Q: The target is Darcynin 1, from Pseudomonadota, possibly a single domain of it: MITVFVLLKTTREWLRLERSERNRIADTVLSTVLPDNKVTLRMFDAEAFTTKCTDVAMFEAEDMESFYFAIERLRDSELITKPYFEMVDIIPSLENGYKAFEKAS

The starting binder is a nanobody: EVQLVESGGGLVKPGGSLRLSCAASGFTFSDYSMAWFRQAPGKEREFVSKIWITGSTNYADSVKGRFTISRDNAKNSLYLQMNSLRAEDTAVYYCARIGFGFNGWLEIWGQGTLVTVSS

Structure prediction before any mutation:
Amino acid sequence: MITVFVLLKTTREWLRLERSERNRIADTVLSTVLPDNKVTLRMFDAEAFTTKCTDVAMFEAEDMESFYFAIERLRDSELITKPYFEMVDIIPSLENGYKAFEKAS
Amino acid sequence: EVQLVESGGGLVKPGGSLRLSCAASGFTFSDYSMAWFRQAPGKEREFVSKIWITGSTNYADSVKGRFTISRDNAKNSLYLQMNSLRAEDTAVYYCARIGFGFNGWLEIWGQGTLVTVSS
């Protein structure tokens, strides 16, 4: 199980859309990006707290391959190609990595 | 005002069946993905099942093959058919509307309905 934080920034194209259209586009895209439970997503609003990004997408994936497939589907999707969002950074991480290291030592 | 009201919870013996319902109001139901989550005493809320706008479904491994999510857009209703119930399925079950809205991934939750699986 790995956790990957993807920092995203909305574009003017996204901001021009009506809210219902934003939901329809995102839902349709994410149904193809996340076709099973191997990768799950939680979204966090960051716009009020930083200028670096507008949203933080927290992906939890079984393994790196599952994440890679999800990110490839996302990168090919309308959310990225229109563009509606820009990927600012991709931050892979391990929950409790130091605790696991101590246990193995 | 957006509302989700769960019903159909109760006491059932192991191996039994139960059908949960969620009545939705205050929004265009067919425009949103819907999900079930559950929270057992002393545990974190966990994913159970999701049905996308497209009709595609996802299930947690612990319920796959035993639970079936469905929706009726004409009745603004979400359902969870639970078969072969086990003691570990005991939890409060929550209906959730999932949308990519201004304020995040899961926008609205219901009040929950209690399912107890006990001899």
């Amino acid at each position: 199980m790995i956790t990957v934080f993807v920092l995203l920034k909305t574009t003017r194209e996204w901001l021009r859309l009506e809210r219902s259209e934003r939901n329809r586009i995102a839902d349709t895209v994410l149904s193809t990006v996340l076709p099973d439970n191997k990768v799950t997503l939680r979204m966090f609003d960051a716009e009020a707290f930083t200028t670096k990004c507008t949203d933080v997408a927290m992906f939890e994936a079984e393994d790196m391959e599952s994440f890679y497939f999800a990110i490839e589907r996302l990168r090919d999707s309308e959310l990225i190609t229109k563009p509606y969002f820009e990927m600012v950074d991709i931050i892979p991480s391990l929950e409790n990595g130091y605790k696991a290291f101590e246990k193995a030592s | 005002e957006v509302q989700l009201v769960e019903s159909g919870g109760g006491l059932v013996k192991p191996g039994g069946s139960l059908r949960l319902s969620c009545a939705a109001s205050g929004f265009t139901f067919s425009d949103y993905s819907m999900a079930w989550f559950r929270q057992a005493p002393g545990k974190e809320r966990e994913f159970v099942s999701k049905i996308w706008i497209t009709g595609s479904t996802n299930y947690a491994d612990s319920v796959k093959g035993r639970f079936t999510i469905s929706r009726d857009n004409a009745k603004n209703s979400l359902y969870l058919q639970m078969n072969s119930l086990r003691a570990e399925d005991t939890a409060v079950y929550y209906c959730a509307r999932i949308g990519f809205g201004f304020n995040g991934w899961l926008e609205i939750w219901g009040q929950g309905t209690l399912v107890t699986v006990s001899s």

How does it sit on the target?

A: The structures and all effects on binding are a model's predictions, presumably reasonable but not measured. Numbering runs sequentially along each chain, without an antibody scheme.

In the binder's CDR1, D31 makes a backbone hydrogen bond to target N23, Y32 rests against N23, and S33 hydrogen-bonds to target D27. In CDR2, W52 lies against target L30 and S31, while I53 meets D27 through packing and a backbone hydrogen bond. Binder N58 and Y59 reach the target loop at P35, D36 and N37. In CDR3, F100 nestles among target W14, A26, M43 and F85, F102 leans on target R19, and W105 covers target L30 and M43.

Q: Tell me whether the binder mutation Y32F affects binding.

A: It doesn't appear to in the predictions, so the starting design remains the running best. Either ring rests against target N23, which suggests that the tyrosine hydroxyl adds little at this CDR1 position.

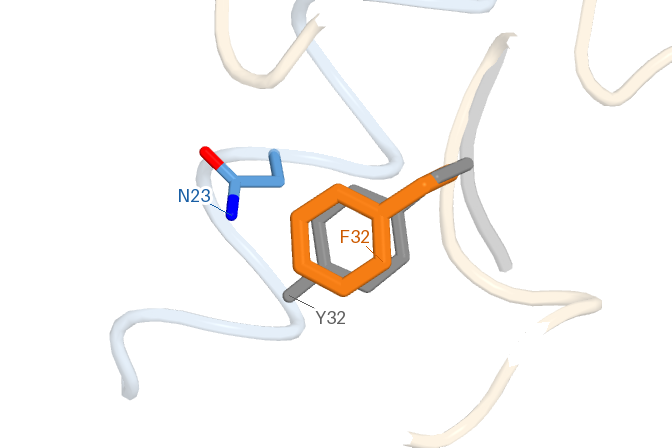
Y32F beside target N23, with the old side chain gray, the new one orange and the target residue blue. Throughout, dashed lines are the polar contacts of just the one model drawn; the discussion ignores those that don't recur across predictions.

Q: True or false: the W105E variant binds less tightly than the running best.

A: False; predicted binding is roughly equal, and W105 stays. The glutamate gives up this CDR3 position's contacts with target L30 and M43 and only grazes R19 and N23. The pose shifts: binder F100 gains target D27 and L30 but loses W14, A26 and its backbone hydrogen bond to N23, while binder S33 gains a backbone hydrogen bond to D27. The gains may offset the losses.

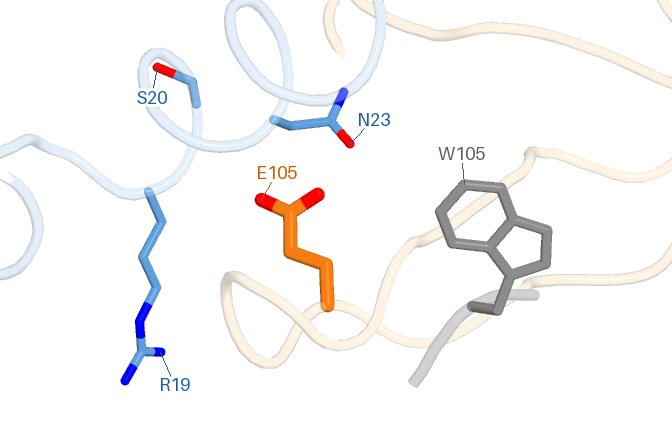
W105E with target R19, S20 and N23, the old binder laid onto the new pose.

Q: Would T54N likely compromise the binder's hold?

A: Unlikely; the hold is predicted to tighten, and this becomes the running best. In CDR2, threonine only brushes target S31, whereas asparagine hydrogen-bonds to it. The amide reaches farther than threonine's hydroxyl, which plausibly brings the serine within range.

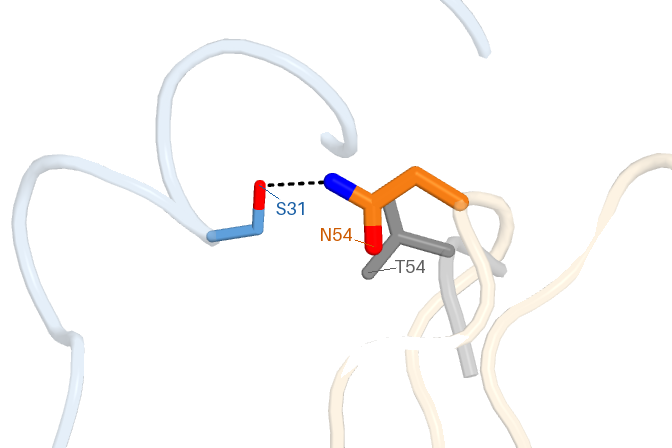
T54N beside target S31.

Q: Does W105F represent an improvement in binding?

A: No; modelled binding is neither better nor worse, so tryptophan stays. The smaller ring loses target L30 and M43 without finding a stable partner, and binder F100 loses target F85. The contacts don't explain why those losses cost so little.

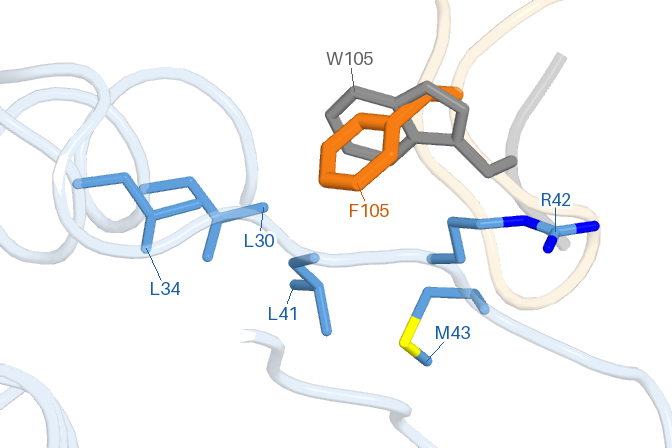
W105F with target L30, L34, L41, R42 and M43.

Q: Does S56K affect how the binder binds?

A: It isn't predicted to, and serine stays. Both serine and lysine merely skim target S31 from CDR2, so the added positive charge seems to find no partner.

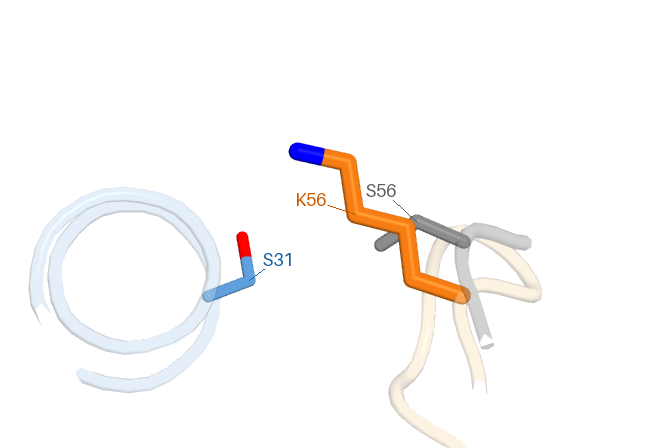
S56K beside target S31.

Q: True or false: W52L binds less tightly than the running best.

A: True; it is predicted to bind far less tightly and is dropped. In the running best, this CDR2 tryptophan spreads across D27, L30 and S31 on a target helix. With leucine, the binder cannot be placed reliably. Leucine is hydrophobic too, but may be too small to replace the broad indole face.

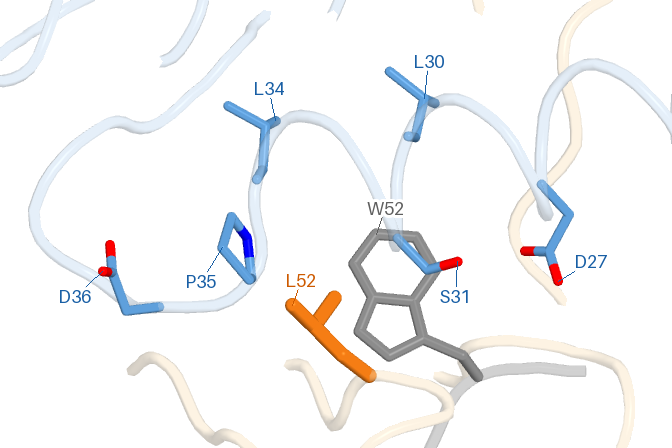
W52L with target D27, L30, S31 and the loop from L34 to D36.

Q: Would W52Y likely compromise the hold?

A: Yes, the predicted hold is much weaker, so W52 stays. Tyrosine also leaves the pose uncertain. An aromatic ring alone is apparently not enough against target D27, L30 and S31; tryptophan's size and shape seem to matter.

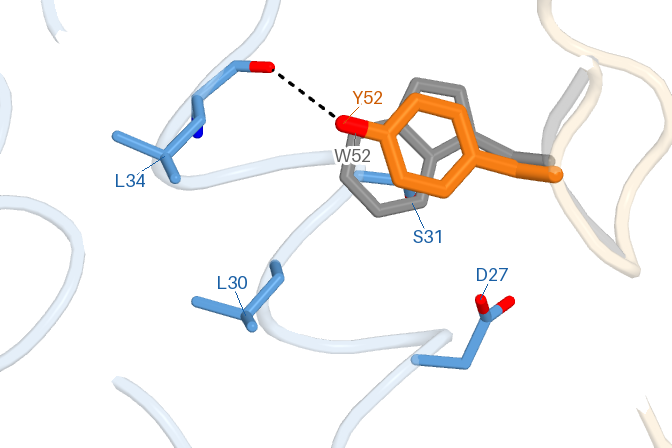
W52Y with target D27, L30, S31 and L34.

Q: Is I53N an improvement?

A: No, a large predicted regression, and it is discarded. Binder I53, in CDR2, presses against target D27 and makes a backbone hydrogen bond to it, while the variant has no dependable pose. Asparagine has the same backbone, so isoleucine's branched, nonpolar side chain probably supplies the fit or supports the loop.

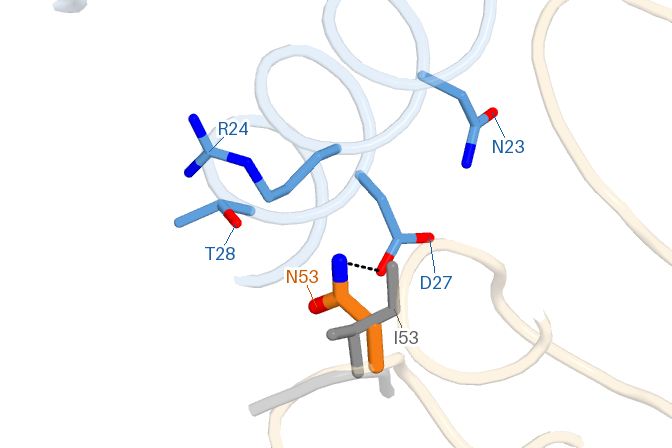
I53N with target N23, R24, D27 and T28.

Q: Tell me whether Y59S affects binding.

A: Computed binding hardly changes, and Y59 stays. This CDR2 position keeps its backbone hydrogen bond to target N37, which needs no ring. Nearby, binder N58 trades its hydrogen bond to the target's P35 backbone for one to N37 and settles against D36, while binder W105 loses target L30.

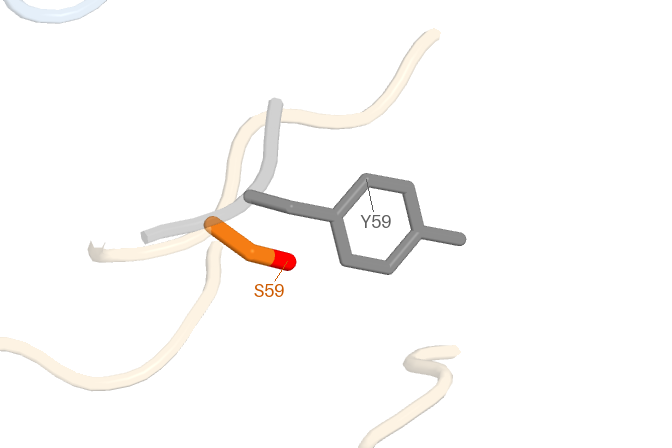
Y59S, with no target residue near enough to be drawn.

Q: True or false: F100H binds less tightly than the running best.

A: True; predicted binding is far weaker, so F100 stays. From CDR3, phenylalanine fits among target W14, A26, M43 and F85, with a backbone hydrogen bond to N23. Histidine yields no trustworthy pose. Its smaller, polar ring is presumably a poor match for that hydrophobic pocket.

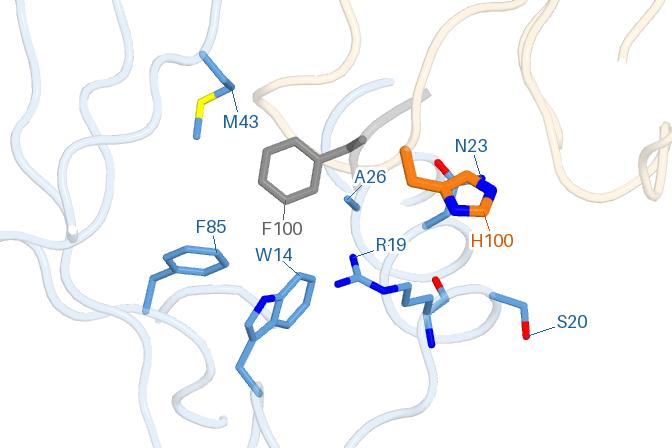
F100H laid onto the earlier design's pose, with target residues including W14, N23, A26, M43 and F85.

Q: Would S33F likely compromise the hold?

A: Yes, severely in the model, and it is set aside. Binder S33 hydrogen-bonds to target D27, whereas with phenylalanine the binder's placement is unclear. The ring cannot donate that bond, and its bulk may also crowd the aspartate.

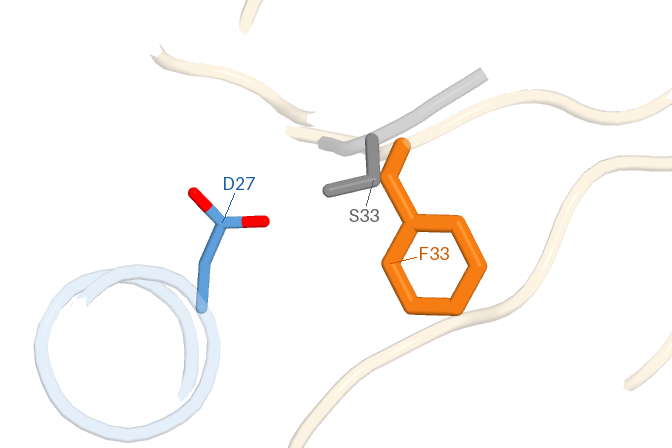
S33F beside target D27.

Q: Does G99E represent an improvement?

A: Yes, a predicted improvement, and it joins T54N in the running best. Glycine at this CDR3 position scarcely reaches target N23. Glutamate lies against N23 and forms a salt bridge with target R19. That charge pairing plausibly outweighs the packing lost elsewhere: binder Y32 leaves target N23, F102 leaves target R19, and W105 leaves target M43.

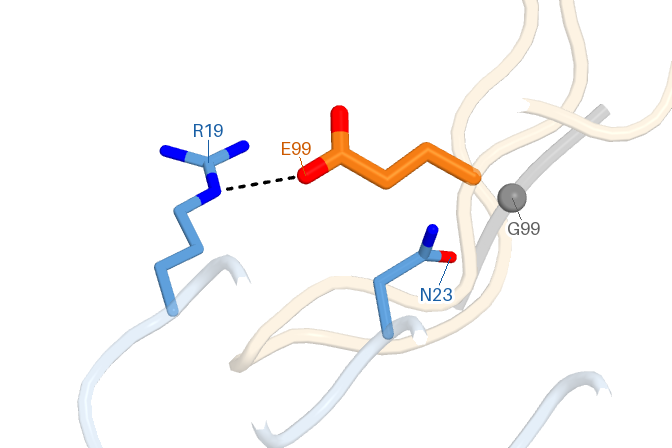
G99E with target R19 and N23.

Q: With E99 in the binder, does W105F affect binding?

A: It seems to: predicted binding improves, and the mutation is carried forward. In this background tryptophan rests only on target L30, while phenylalanine fits against the hydrophobic L30, L41 and M43. The earlier, neutral trial of W105F differs only in lacking G99E, so the glutamate may seat CDR3 in a way that suits the smaller ring. A mutation's value can depend on its neighbours.

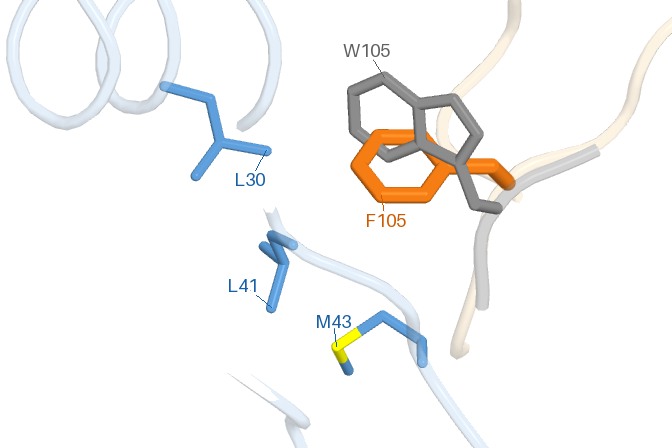
W105F with target L30, L41 and M43.

Q: True or false: W52V binds less tightly than this running best.

A: True; it is expected to bind far less tightly, and W52 stays. With valine, no reliable pose emerges. Like leucine and tyrosine, it probably cannot cover target D27, L30 and S31 as the indole does.

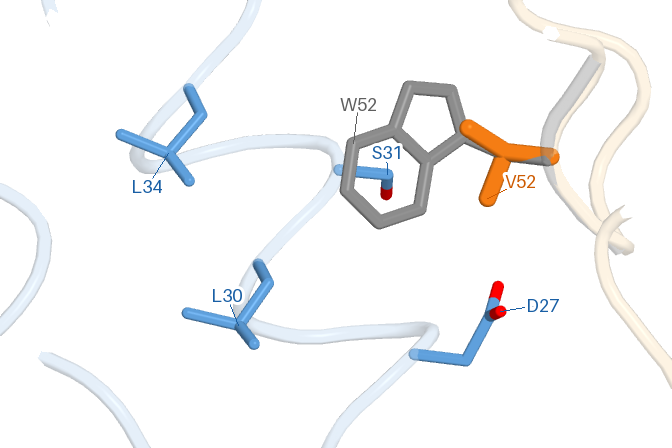
W52V laid onto the earlier design's pose, with target D27, L30, S31 and L34.

Q: Would N58F likely compromise the hold?

A: Yes, the modelled hold weakens, so N58 stays. In the running best, this CDR2 asparagine only skirts the target loop from L34 to N37. Phenylalanine presses against D36 and N37, but a nonpolar ring may be a poor neighbour for those polar residues.

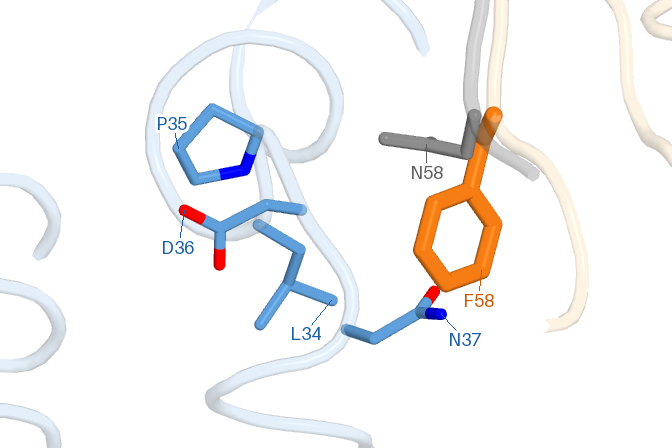
N58F with target L34, P35, D36 and N37.

Q: Is N58A an improvement?

A: No, a large computed regression, and it is dropped. Alanine makes only glancing contact with target P35 and D36, and binder Y59 loses its backbone hydrogen bond to target N37. Excess bulk cannot explain this trial; asparagine's polar amide may help align CDR2 with the target loop.

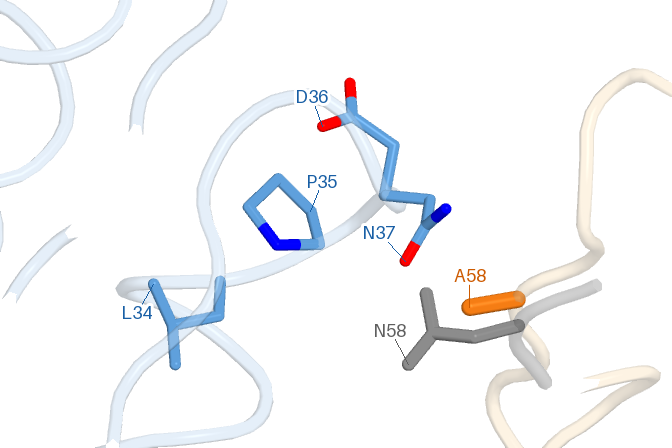
N58A with target L34, P35, D36 and N37.

Q: Tell me whether E99H affects binding.

A: It seems to: predicted binding weakens greatly, so E99 stays. Histidine still lies against target N23 but loses the salt bridge to R19, and binder F100 loses target M43. Binder D31 gains a salt bridge to target R24, and Y32 regains target N23, without making up the difference. This points to the negative charge as glutamate's main contribution.

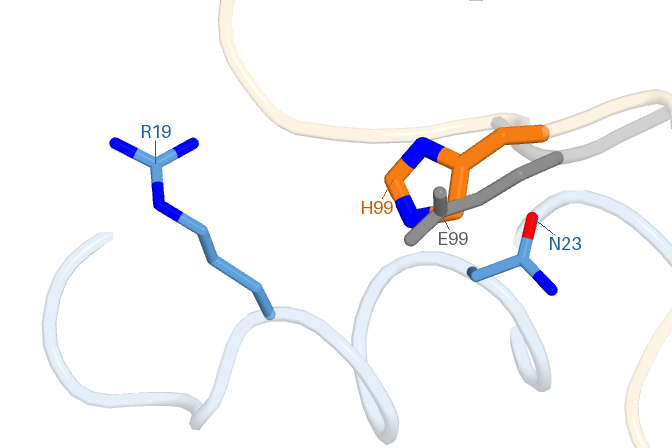
E99H with target R19 and N23.

Q: True or false: N58W binds less tightly than the running best.

A: True, by a wide predicted margin, and it is discarded. Where asparagine touches lightly, tryptophan hydrogen-bonds to the target's L34 backbone and lies against L34, D36 and N37. These added contacts don't explain the loss, though the result fits a preference for a modest, polar side chain.

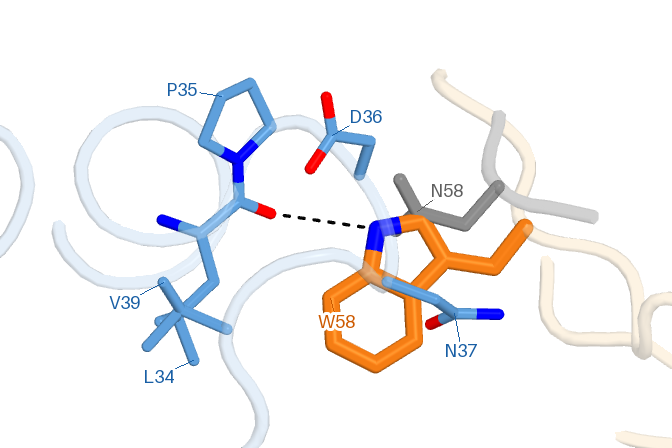
N58W with target L34, P35, D36, N37 and V39.

Q: Would S33A likely compromise the hold?

A: Yes, the predicted hold loosens sharply, and S33 stays. Alanine loses the hydrogen bond to target D27 and only grazes it. Since small alanine and bulky phenylalanine both fare badly, the missing hydroxyl is the likely common cause.

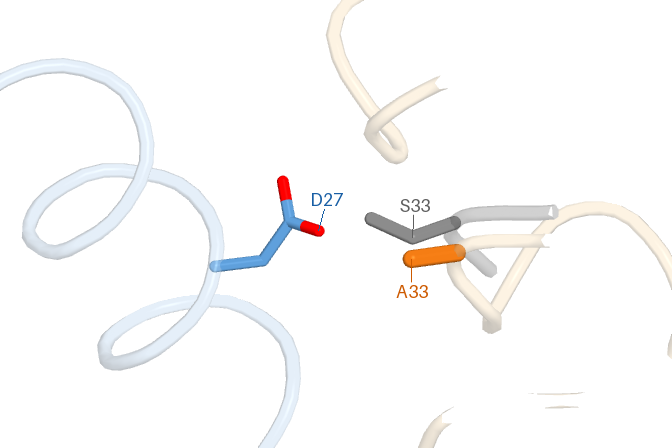
S33A beside target D27.

Q: Which design is best overall?

A: The one carrying T54N, G99E and W105F: EVQLVESGGGLVKPGGSLRLSCAASGFTFSDYSMAWFRQAPGKEREFVSKIWINGSTNYADSVKGRFTISRDNAKNSLYLQMNSLRAEDTAVYYCARIEFGFNGFLEIWGQGTLVTVSS

It is predicted to bind far better than the start, with a confidently modelled interface. Its F100 also reaches target L30. Binder F102 sits against target W14, L15 and R22, with a backbone hydrogen bond to W14, and binder N103 hydrogen-bonds to target D45 and D55. The binder's framework D61 lies near target E62, a possible repulsion that no trial tests.

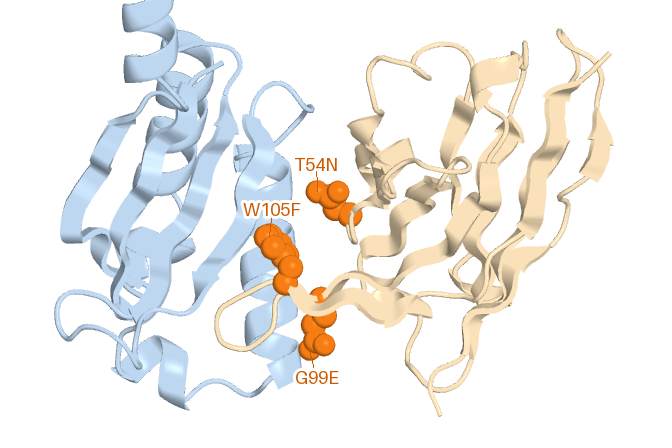
The whole final complex, with the target pale blue, the binder pale orange and the side chains that differ from the start as orange spheres.

Q: What does this target want from a binder?

A: The predictions favor a close fit along the target helix bearing D27, L30 and S31. On the binder, that means a small hydroxyl at 33, tryptophan at 52, nonpolar isoleucine at 53 and a hydrogen-bonding amide at 54. In CDR3, they favor a negative charge at 99 for target R19, phenylalanine at 100 for the hydrophobic pocket and, with E99 present, phenylalanine at 105 for target L30, L41 and M43. They also favor keeping binder N58 despite its light contacts.

Binder positions 32, 56 and 59 tolerate the mutations tried, without gain. The predictions argue against shrinking W52, removing the S33 hydroxyl or the E99 charge, making 53 or 100 polar, and replacing N58 with alanine or an aromatic ring, even one that touches more of the target.